Designing a nanobody against CutA

A tryptophan on a β-strand is the most distinctive residue of this site on CutA, a bacterial divalent-cation tolerance protein. The site also takes in loops and parts of two helices, with glutamates scattered throughout.

The target sequence is: MTDLVLVLSTAASAEEGLGIGRRLVEERLAACVSVVPSARSVYLWEGELQEADEALLMIKTRRDRYPDLARRIQELHSYSVPEIVAVSIDSGAPAYVDWVRQTVAPGGGEPSL

The starting nanobody sequence is: EVQLLESGGGLVQPGGSLRLSCAASGFTFSSYGMSWVRQAPGKGPEWVSGINKNGELAYYADSVKGRFTISRDNSKNTLYLQMNSLRAEDTAVYYCAKAGPFTRSISLLYRGQGTLVTVSS

Structure prediction before any mutation:
């Protein structure tokens, strides 16, 4: 079990996803964000079946940064209630895991905006 | 209660420009993302553009990218859409919308009455 998480979020477009991803990496809240440009989402909202084309963000960061990362995604996102969920990374290649740890800013510091 | 009032529509020739405005009240405007949606005659609603709460990031449908610019002035509770290089297919009623929870979904909740844009020779 590593101290890393994979955070999943969706965006209205690949452009939005890349915009959010760049900010998260620039602010050292995430080490890497991959944007999968085409996802078909199906869900119920207020009793109505909804279908939308979205982009999927796959965000790699430390678990202790998730609260600040999630808050920042909320601020950057065009959605008022964006999908933001974290999955624990059980194991990874040691060099990659170390790189993520070193790249993401230390937790327990000043709150993000 | 949420109130959104769109203005700035009109008749314009192909290649022309218009600037739409949306006056917002009844909620803390600066706390929400906003979007523009449009509905052409006989068609369903189409998401056009979105902007996050502080205007830091803006997003566009492929059909308008490079021609339209969304912006907001949180001190005036106003959302804008600058539309350049207009085409006949941009003819629609344009609505300002408070951003929905999950989607480019154009749920009818929290949108104004719209302003008509007609692009015709």
């Amino acid at each position: 079990m590593t101290d890393l998480v994979l955070v999943l979020s969706t965006a209205a477009s690949a452009e939005e996803g890349l915009g959010i991803g760049r900010r998260l990496v620039e602010e050292r809240l995430a080490a890497c964000v991959s944007v999968v440009p085409s996802a078909r989402s199906v869900y119920l909202w207020e009793g109505e079946l909804q279908e939308a084309d979205e982009a999927l963000l796959m965000i790699k960061t430390r678990r202790d940064r998730y609260p600040d990362l999630a808050r920042r995604i909320q601020e950057l996102h065009s959605y008022s209630v964006p999908e933001i969920v974290a999955v624990s990374i059980d194991s990874g290649a040691p060099a990659y895991v170390d790189w993520v740890r070193q790249t993401v800013a230390p937790g327990g510091g000043e709150p993000s905006l | 209660e949420v109130q959104l009032l769109e203005s700035g529509g009109g008749l314009v020739q192909p290649g022309g420009s218009l600037r739409l405005s949306c006056a917002a009240s009844g909620f803390t405007f600066s706390s929400y993302g906003m979007s523009w949606v449009r509905q052409a005659p006989g068609k369903g609603p189409e998401w056009v553009s979105g902007i996050n709460k502080n205007g830091e990031l803006a997003y566009y449908a492929d059909s308008v990218k490079g021609r339209f610019t969304i912006s907001r002035d949180n001190s005036k509770n106003t959302l804008y859409l600058q539309m350049n290089s207009l085409r006949a297919e941009d003819t629609a009623v344009y609505y300002c919308a408070k951003a929905g929870p999950f989607t480019r979904s154009i749920s009818l909740l929290y949108r104004g009455q719209g302003t008509l844009v007609t692009v015709s020779s």

Residues are numbered sequentially along each chain, not by an antibody scheme. Every structure and outcome here is a computer prediction, and binding has not been measured. Each variant is made from and compared with the template, the best design so far. The first template is the starting nanobody, which has no reliable predicted placement on CutA.

1. The change T103→L, in the binder's third complementarity-determining region (CDR3), leaves the ranking about the same. Leucine replaces a small, hydroxyl-bearing side chain with a larger hydrophobic one, but neither design is placed reliably enough for contacts to be compared. The template keeps T103.

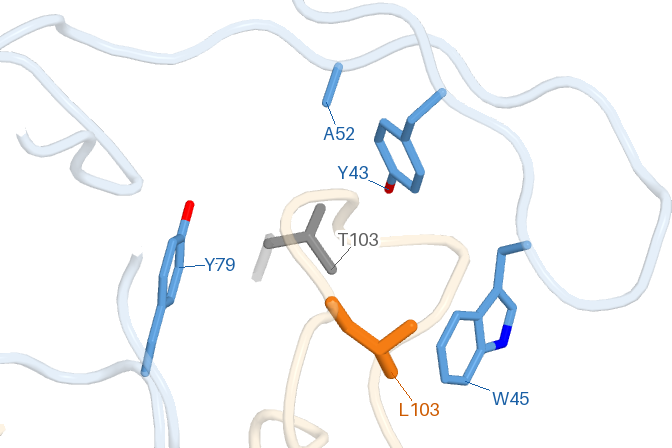
The binder's T103→L change is shown with target Y43, W45, A52 and Y79, with the old side chain in gray, the new one in orange and target residues in blue. Here and below, any dashes link polar atoms that lie close in one sampled model; the text counts only contacts that most of the models share.

2. With N52→D in the binder's CDR2, computed binding goes down. Aspartate has nearly the shape of asparagine but carries a negative charge and lacks the amide's hydrogen-bond donor. Both poses are uncertain, so no particular contact can be blamed, and N52 stays.

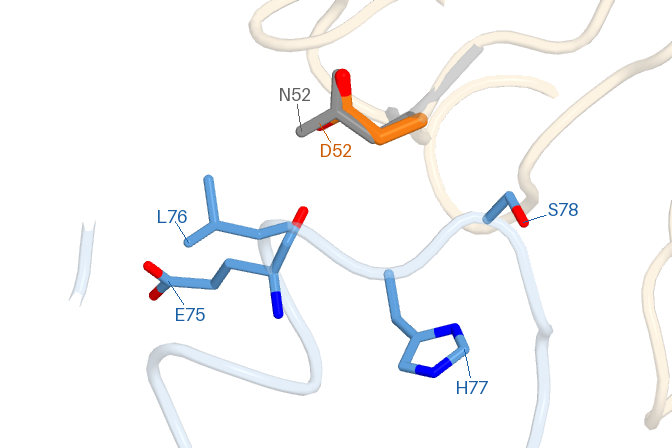
The N52→D change is shown with target E75, L76, H77 and S78.

3. Two CDR2 changes made together, K53→R and N54→K, give a variant that ranks higher. The binder now has a defined pose against a target helix. Its R53 hydrogen-bonds to the backbone of target Q74 and rests against E75. Binder K54 also lies against E75 and forms a salt bridge with it, although the like charge of target R72 is close. Either change could account for the gain, and both enter the template.

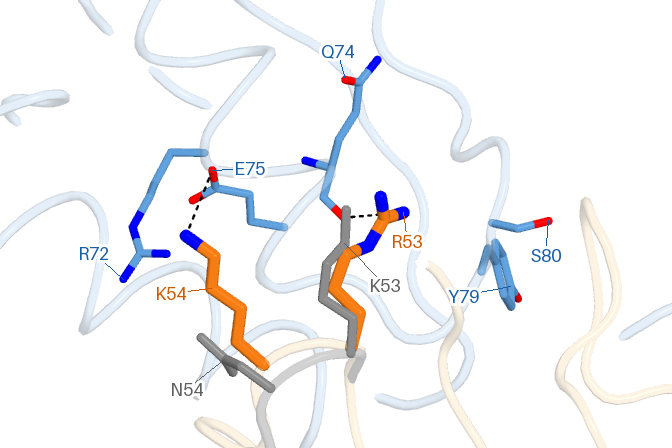
The K53→R and N54→K changes are shown with target R72, Q74, E75, Y79 and S80.

4. The CDR2 variant N52→Y ranks far lower. In the template, binder N52 hydrogen-bonds to the backbone of target E75 and sits against L76. With tyrosine, the binder can no longer be placed with confidence. An aromatic ring is probably too large for a position so close to the target's main chain, and the change is dropped.

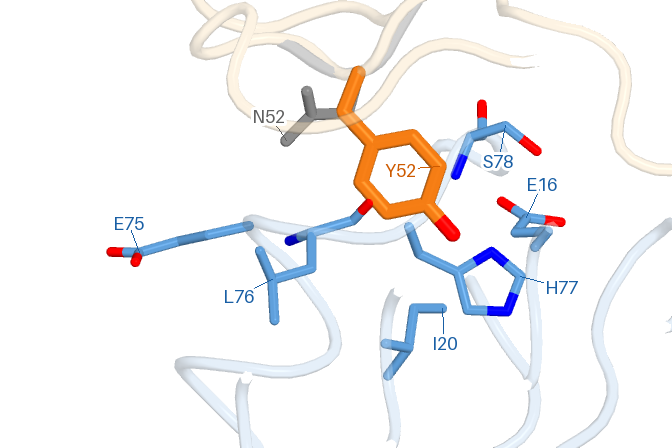
The N52→Y variant is laid onto the template's pose, with target E16, I20, E75 and L76.

5. Computed binding is essentially unchanged by T103→F in CDR3. Threonine touches target Y43, while phenylalanine reaches both Y43 and W45, the tryptophan on the strand. Binder R53 gains a hydrogen bond to the backbone of target S80 and binder R104 meets target Y79, but binder P101 loses its packing against target V81. The gains and the loss may offset each other. T103 remains.

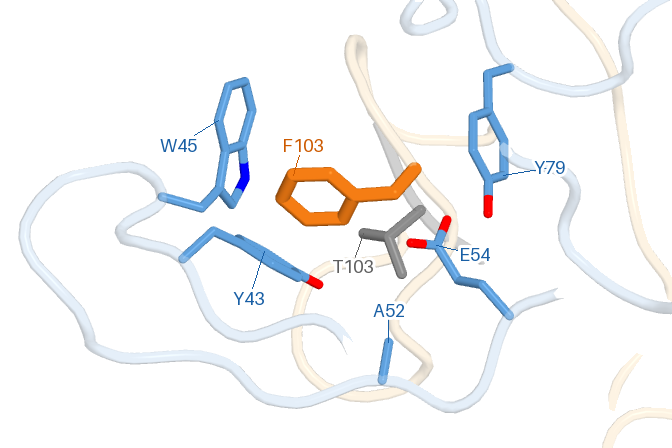
The T103→F change is shown with target Y43, W45, A52, E54 and Y79.

6. The CDR3 variant P101→W ranks about level with the template. Both residues lie against target W45 and V81 and make a main-chain hydrogen bond with V81, and tryptophan adds another with S80. The much larger ring finds the same packing partners, which suggests that proline already supplies the useful hydrophobic contact. The template keeps P101.

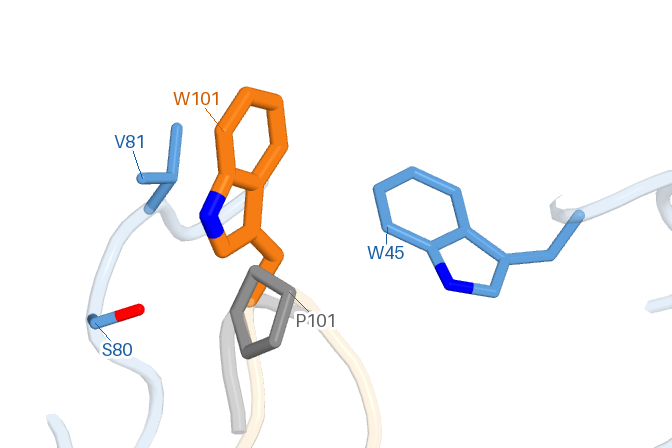
The P101→W change is shown with target W45, S80 and V81.

7. When N52→D is made in the present template's CDR2, the variant ranks lower. Asparagine's hold on target E75 and L76 gives way to an uncertain pose. A likely reason is that its amide can donate a hydrogen bond to the E75 backbone carbonyl, whereas a carboxylate cannot and may also be repelled by the glutamate. N52 is retained.

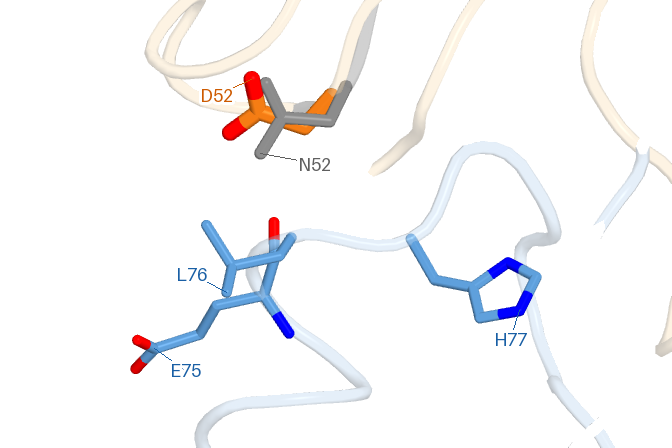
The N52→D change is shown with target E75, L76 and H77.

8. Computed binding goes down with G100→S in CDR3. The glycine makes two hydrogen bonds to target S80 through its backbone, while the serine variant has no dependable pose. Serine has the same backbone groups, so the contacts do not explain the loss, though the loop's preferred shape may have shifted. The template is unchanged.

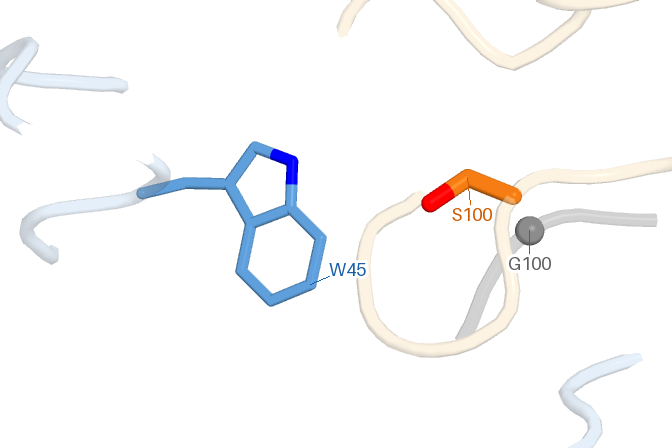
The G100→S change is shown with target W45.

9. The variant carrying F102→R in CDR3 ranks higher. Phenylalanine makes hydrophobic contact with target W45 and V81. Arginine instead lies against target Y43 and Y79, hydrogen-bonds to Y79 through its backbone, and forms salt bridges with E54 and E83. This patch mixes aromatic rings with acids, which probably suits a long side chain ending in a flat, positive group. R102 joins the template.

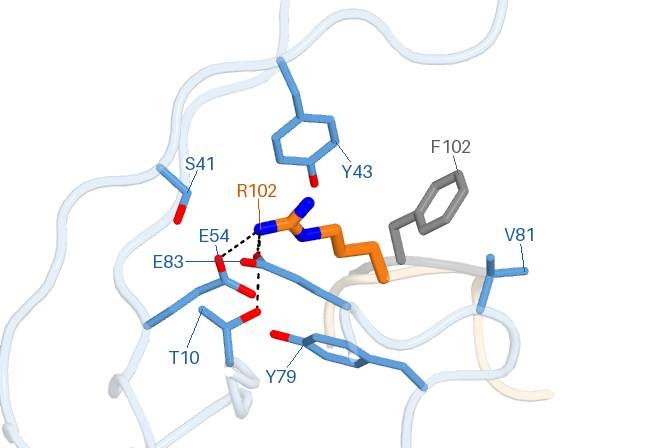
The F102→R change is shown with target Y43, E54, Y79, V81 and E83.

10. Next door in CDR3, T103→M sends computed binding down. The threonine only grazes target Y43 and Y79 in this template, yet with methionine the binder has no clear placement. Such light contacts hardly explain the result, although a longer side chain may be difficult to fit beside binder R102. T103 stays.

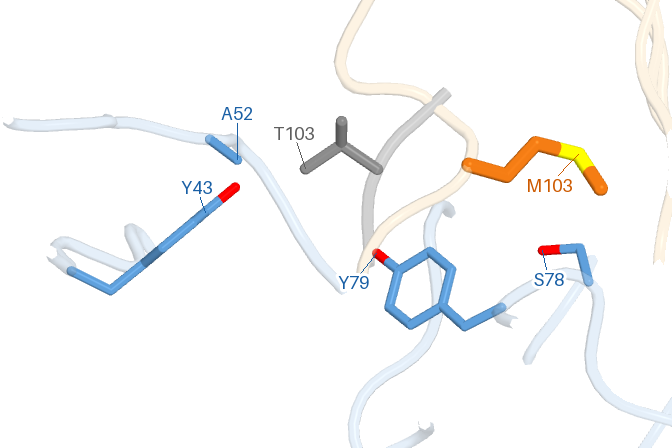
The T103→M change is shown with target Y43, A52, S78 and Y79.

11. With Y59→E in CDR2, computed binding goes up. Tyrosine leans on target E16, whereas glutamate hydrogen-bonds to target S13 and lies against E15. Binder R53 also gains a hydrogen bond to the backbone of target Y79. Bringing two glutamates together normally has a cost, but here the new hydrogen bonds appear to outweigh it. E59 is carried forward.

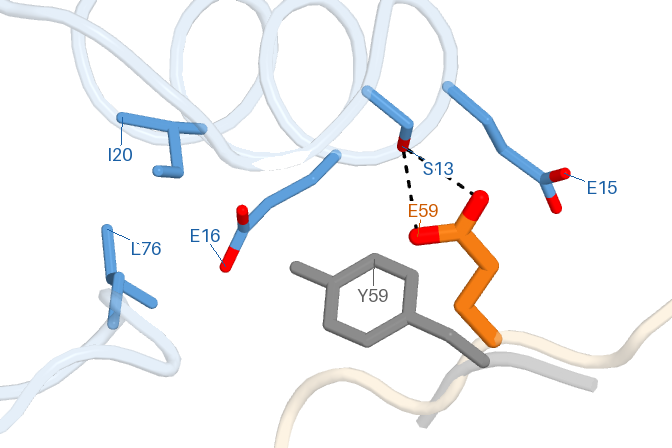
The Y59→E change is shown with target S13, E15, E16, I20 and L76.

12. The CDR3 change P101→E produces a variant that ranks lower. Glutamate keeps proline's contacts with target W45 and V81 and adds a main-chain hydrogen bond with S80. Binder T103 gains a hydrogen bond to target Y43, while binder R102 stops packing against target Y79. Since proline and tryptophan are both tolerated, the penalty may come from setting a charge against a hydrophobic surface. P101 is kept.

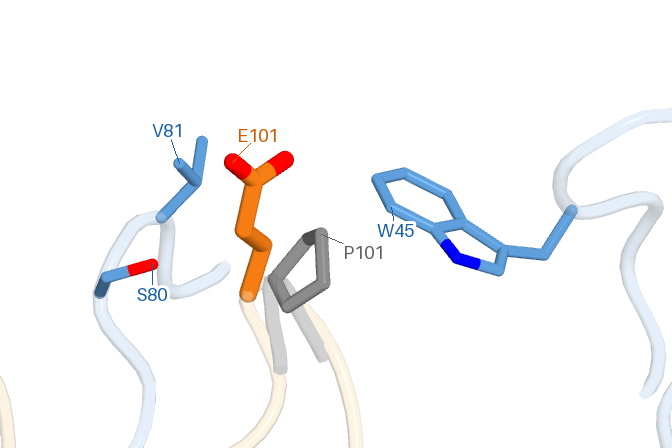
The P101→E change is shown with target W45, S80 and V81.

13. Computed binding goes up when CDR3 takes G100→F. Phenylalanine keeps only the backbone-to-backbone hydrogen bond with target S80, and its ring makes no target contact. Elsewhere, binder R102 now reaches target W45, and binder T103 packs against and hydrogen-bonds to target Y43. Binder E56 is no longer near the like charge of target E75, although binder R53 loses its bond to target Y79 and binder P101 its packing with target V81. The benefit seems indirect, perhaps a loop shape that phenylalanine supports and serine does not. F100 enters the template.

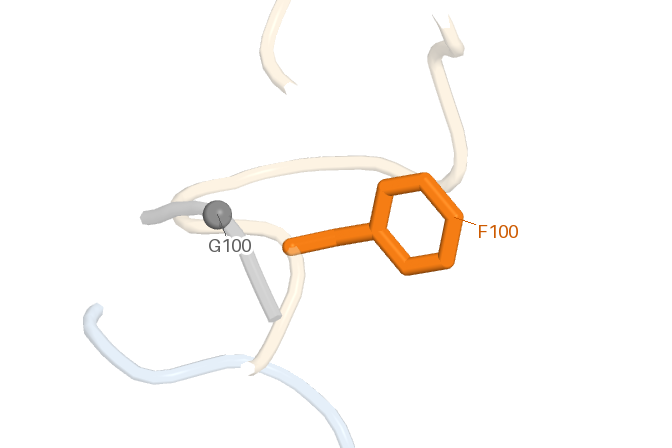
The G100→F change is shown with no target residue close enough to be drawn.

14. The CDR3 variant R104→D ranks far lower. Arginine's only contact is with target A12, yet the aspartate variant cannot be reliably positioned. That one contact seems too modest to explain the loss, and reversing a charge near an acidic surface is a plausible further cause. R104 remains.

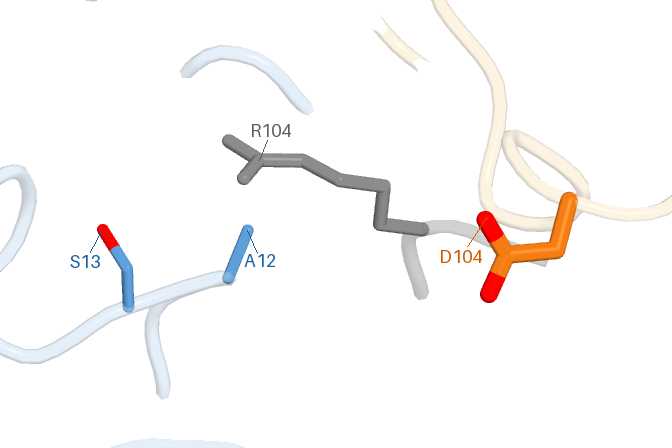
The R104→D variant is laid onto the template's pose, with target A12 and S13.

15. When T103→F is made in the current CDR3, computed binding goes down sharply. Threonine now hydrogen-bonds to target Y43 and nestles against Y43, A52 and E54. Phenylalanine lies instead against target A12, S78 and Y79, and among other shifts, binder F100 and P101 lose their main-chain hydrogen bonds with target S80. The same change is neutral in variant 5, so the loop's new arrangement apparently leaves no room for a ring in threonine's place. T103 is kept.

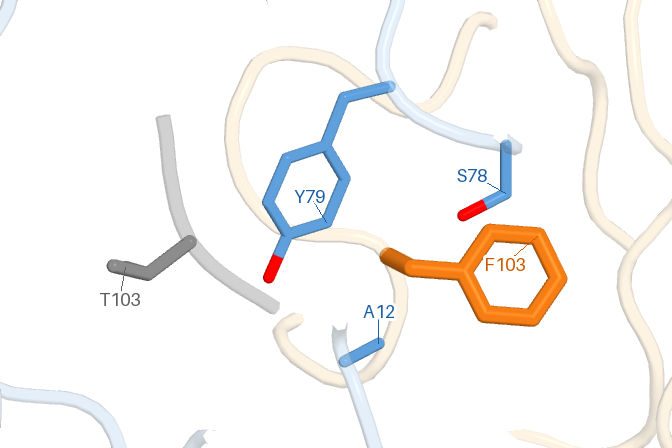
The T103→F change is shown with the template laid onto the variant's pose, beside target A12, S78 and Y79.

16. Combining R53→K in CDR2 with F100→G in CDR3 gives a variant that ranks far lower. Lysine keeps the hydrogen bond to the backbone of target Q74 but loses the packing with E75, and glycine only brushes target Y79 and S80. Binder R102 loses its contact with target W45 and its salt bridge with E83, and binder T103 loses its bond to target Y43. This partly undoes the gains of variant 13, but the shares of the two changes cannot be separated. Neither is adopted.

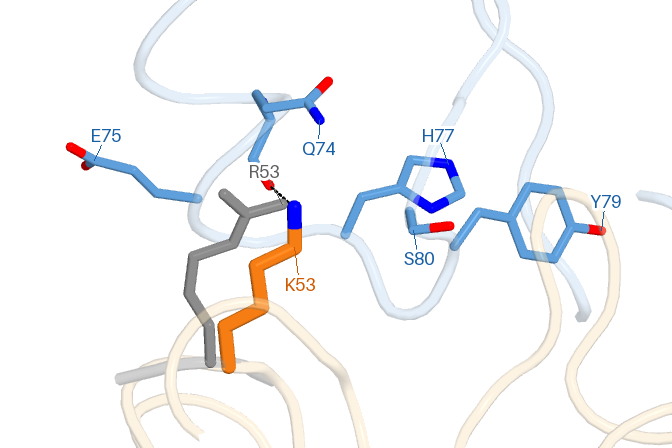
The R53→K change is shown with target Q74, E75, H77, Y79 and S80.

17. With T103→L in this template's CDR3, computed binding goes down steeply. Leucine touches the same target residues as threonine, Y43, A52 and E54, but its side chain cannot hydrogen-bond to Y43. Binder E59 also comes near the like charge of target E16. Because the packing partners are unchanged, threonine's hydroxyl and small size are probably what matter in this setting. The template keeps T103.

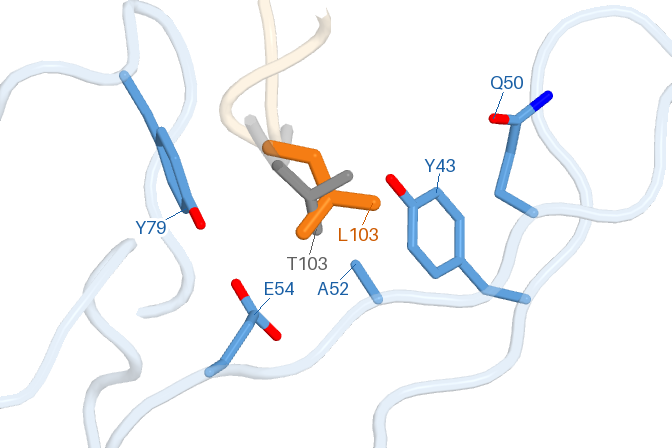
The T103→L change is shown with target Y43, Q50, A52, E54 and Y79.

18. Made from the current template, the CDR2 variant N52→Y ranks far lower. Asparagine still bonds to the backbone of target E75 and touches L76, and tyrosine again leaves the pose unresolved. The gains elsewhere apparently cannot make up for a bulky residue here, and N52 stays.

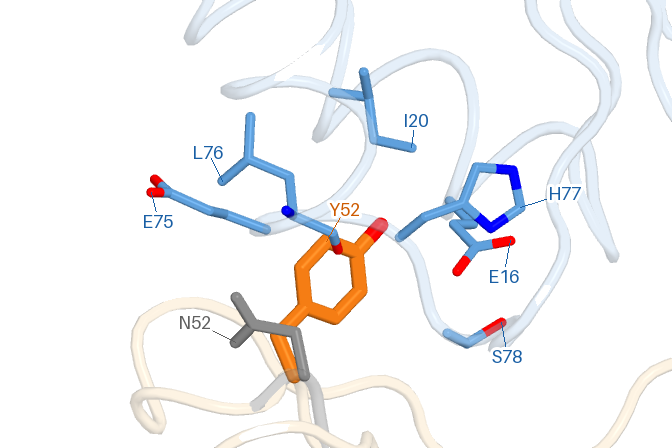
The N52→Y variant is laid onto the template's pose, with target E75, L76, H77 and S78.

The best design is variant 13, which carries K53→R, N54→K, Y59→E, G100→F and F102→R. It ranks far higher than the starting nanobody, and its interface is predicted with moderate confidence.

Its sequence is: EVQLLESGGGLVQPGGSLRLSCAASGFTFSSYGMSWVRQAPGKGPEWVSGINRKGELAEYADSVKGRFTISRDNSKNTLYLQMNSLRAEDTAVYYCAKAFPRTRSISLLYRGQGTLVTVSS

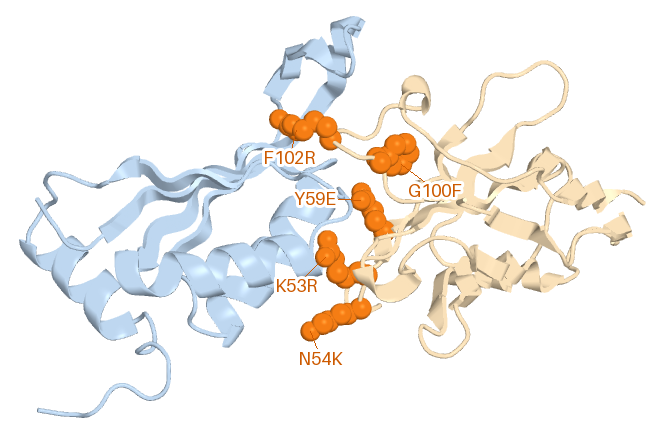
The whole final complex is shown with the target in pale blue, the binder in pale orange and the side chains that differ from the start as orange spheres.

Against the target's helices, the predictions favor a small hydrogen-bond donor at binder position 52 and, taken as a pair, the long basic side chains R53 and K54 beside target E75. Binder E59 is preferred to tyrosine near target S13. Three untested binder residues complete this face: E56 forms salt bridges with target R23 and R72, L57 covers target G19, I20 and L76, and framework K65 pairs with target E15.

Against the strands and loops, the predictions favor a CDR3 whose backbone pairs with target S80 and V81. Binder F100 seems to help indirectly, and position 101 suits a nonpolar ring against target W45. Binder R102 reaches the target acids E54 and E83, binder T103 offers a small hydroxyl-bearing side chain to target Y43, and position 104 favors arginine over aspartate.

The changes to avoid in the binder are aspartate or tyrosine at 52, serine or a return to glycine at 100, an acid at 101 or 104, and, once R102 is present, a large hydrophobic residue at 103.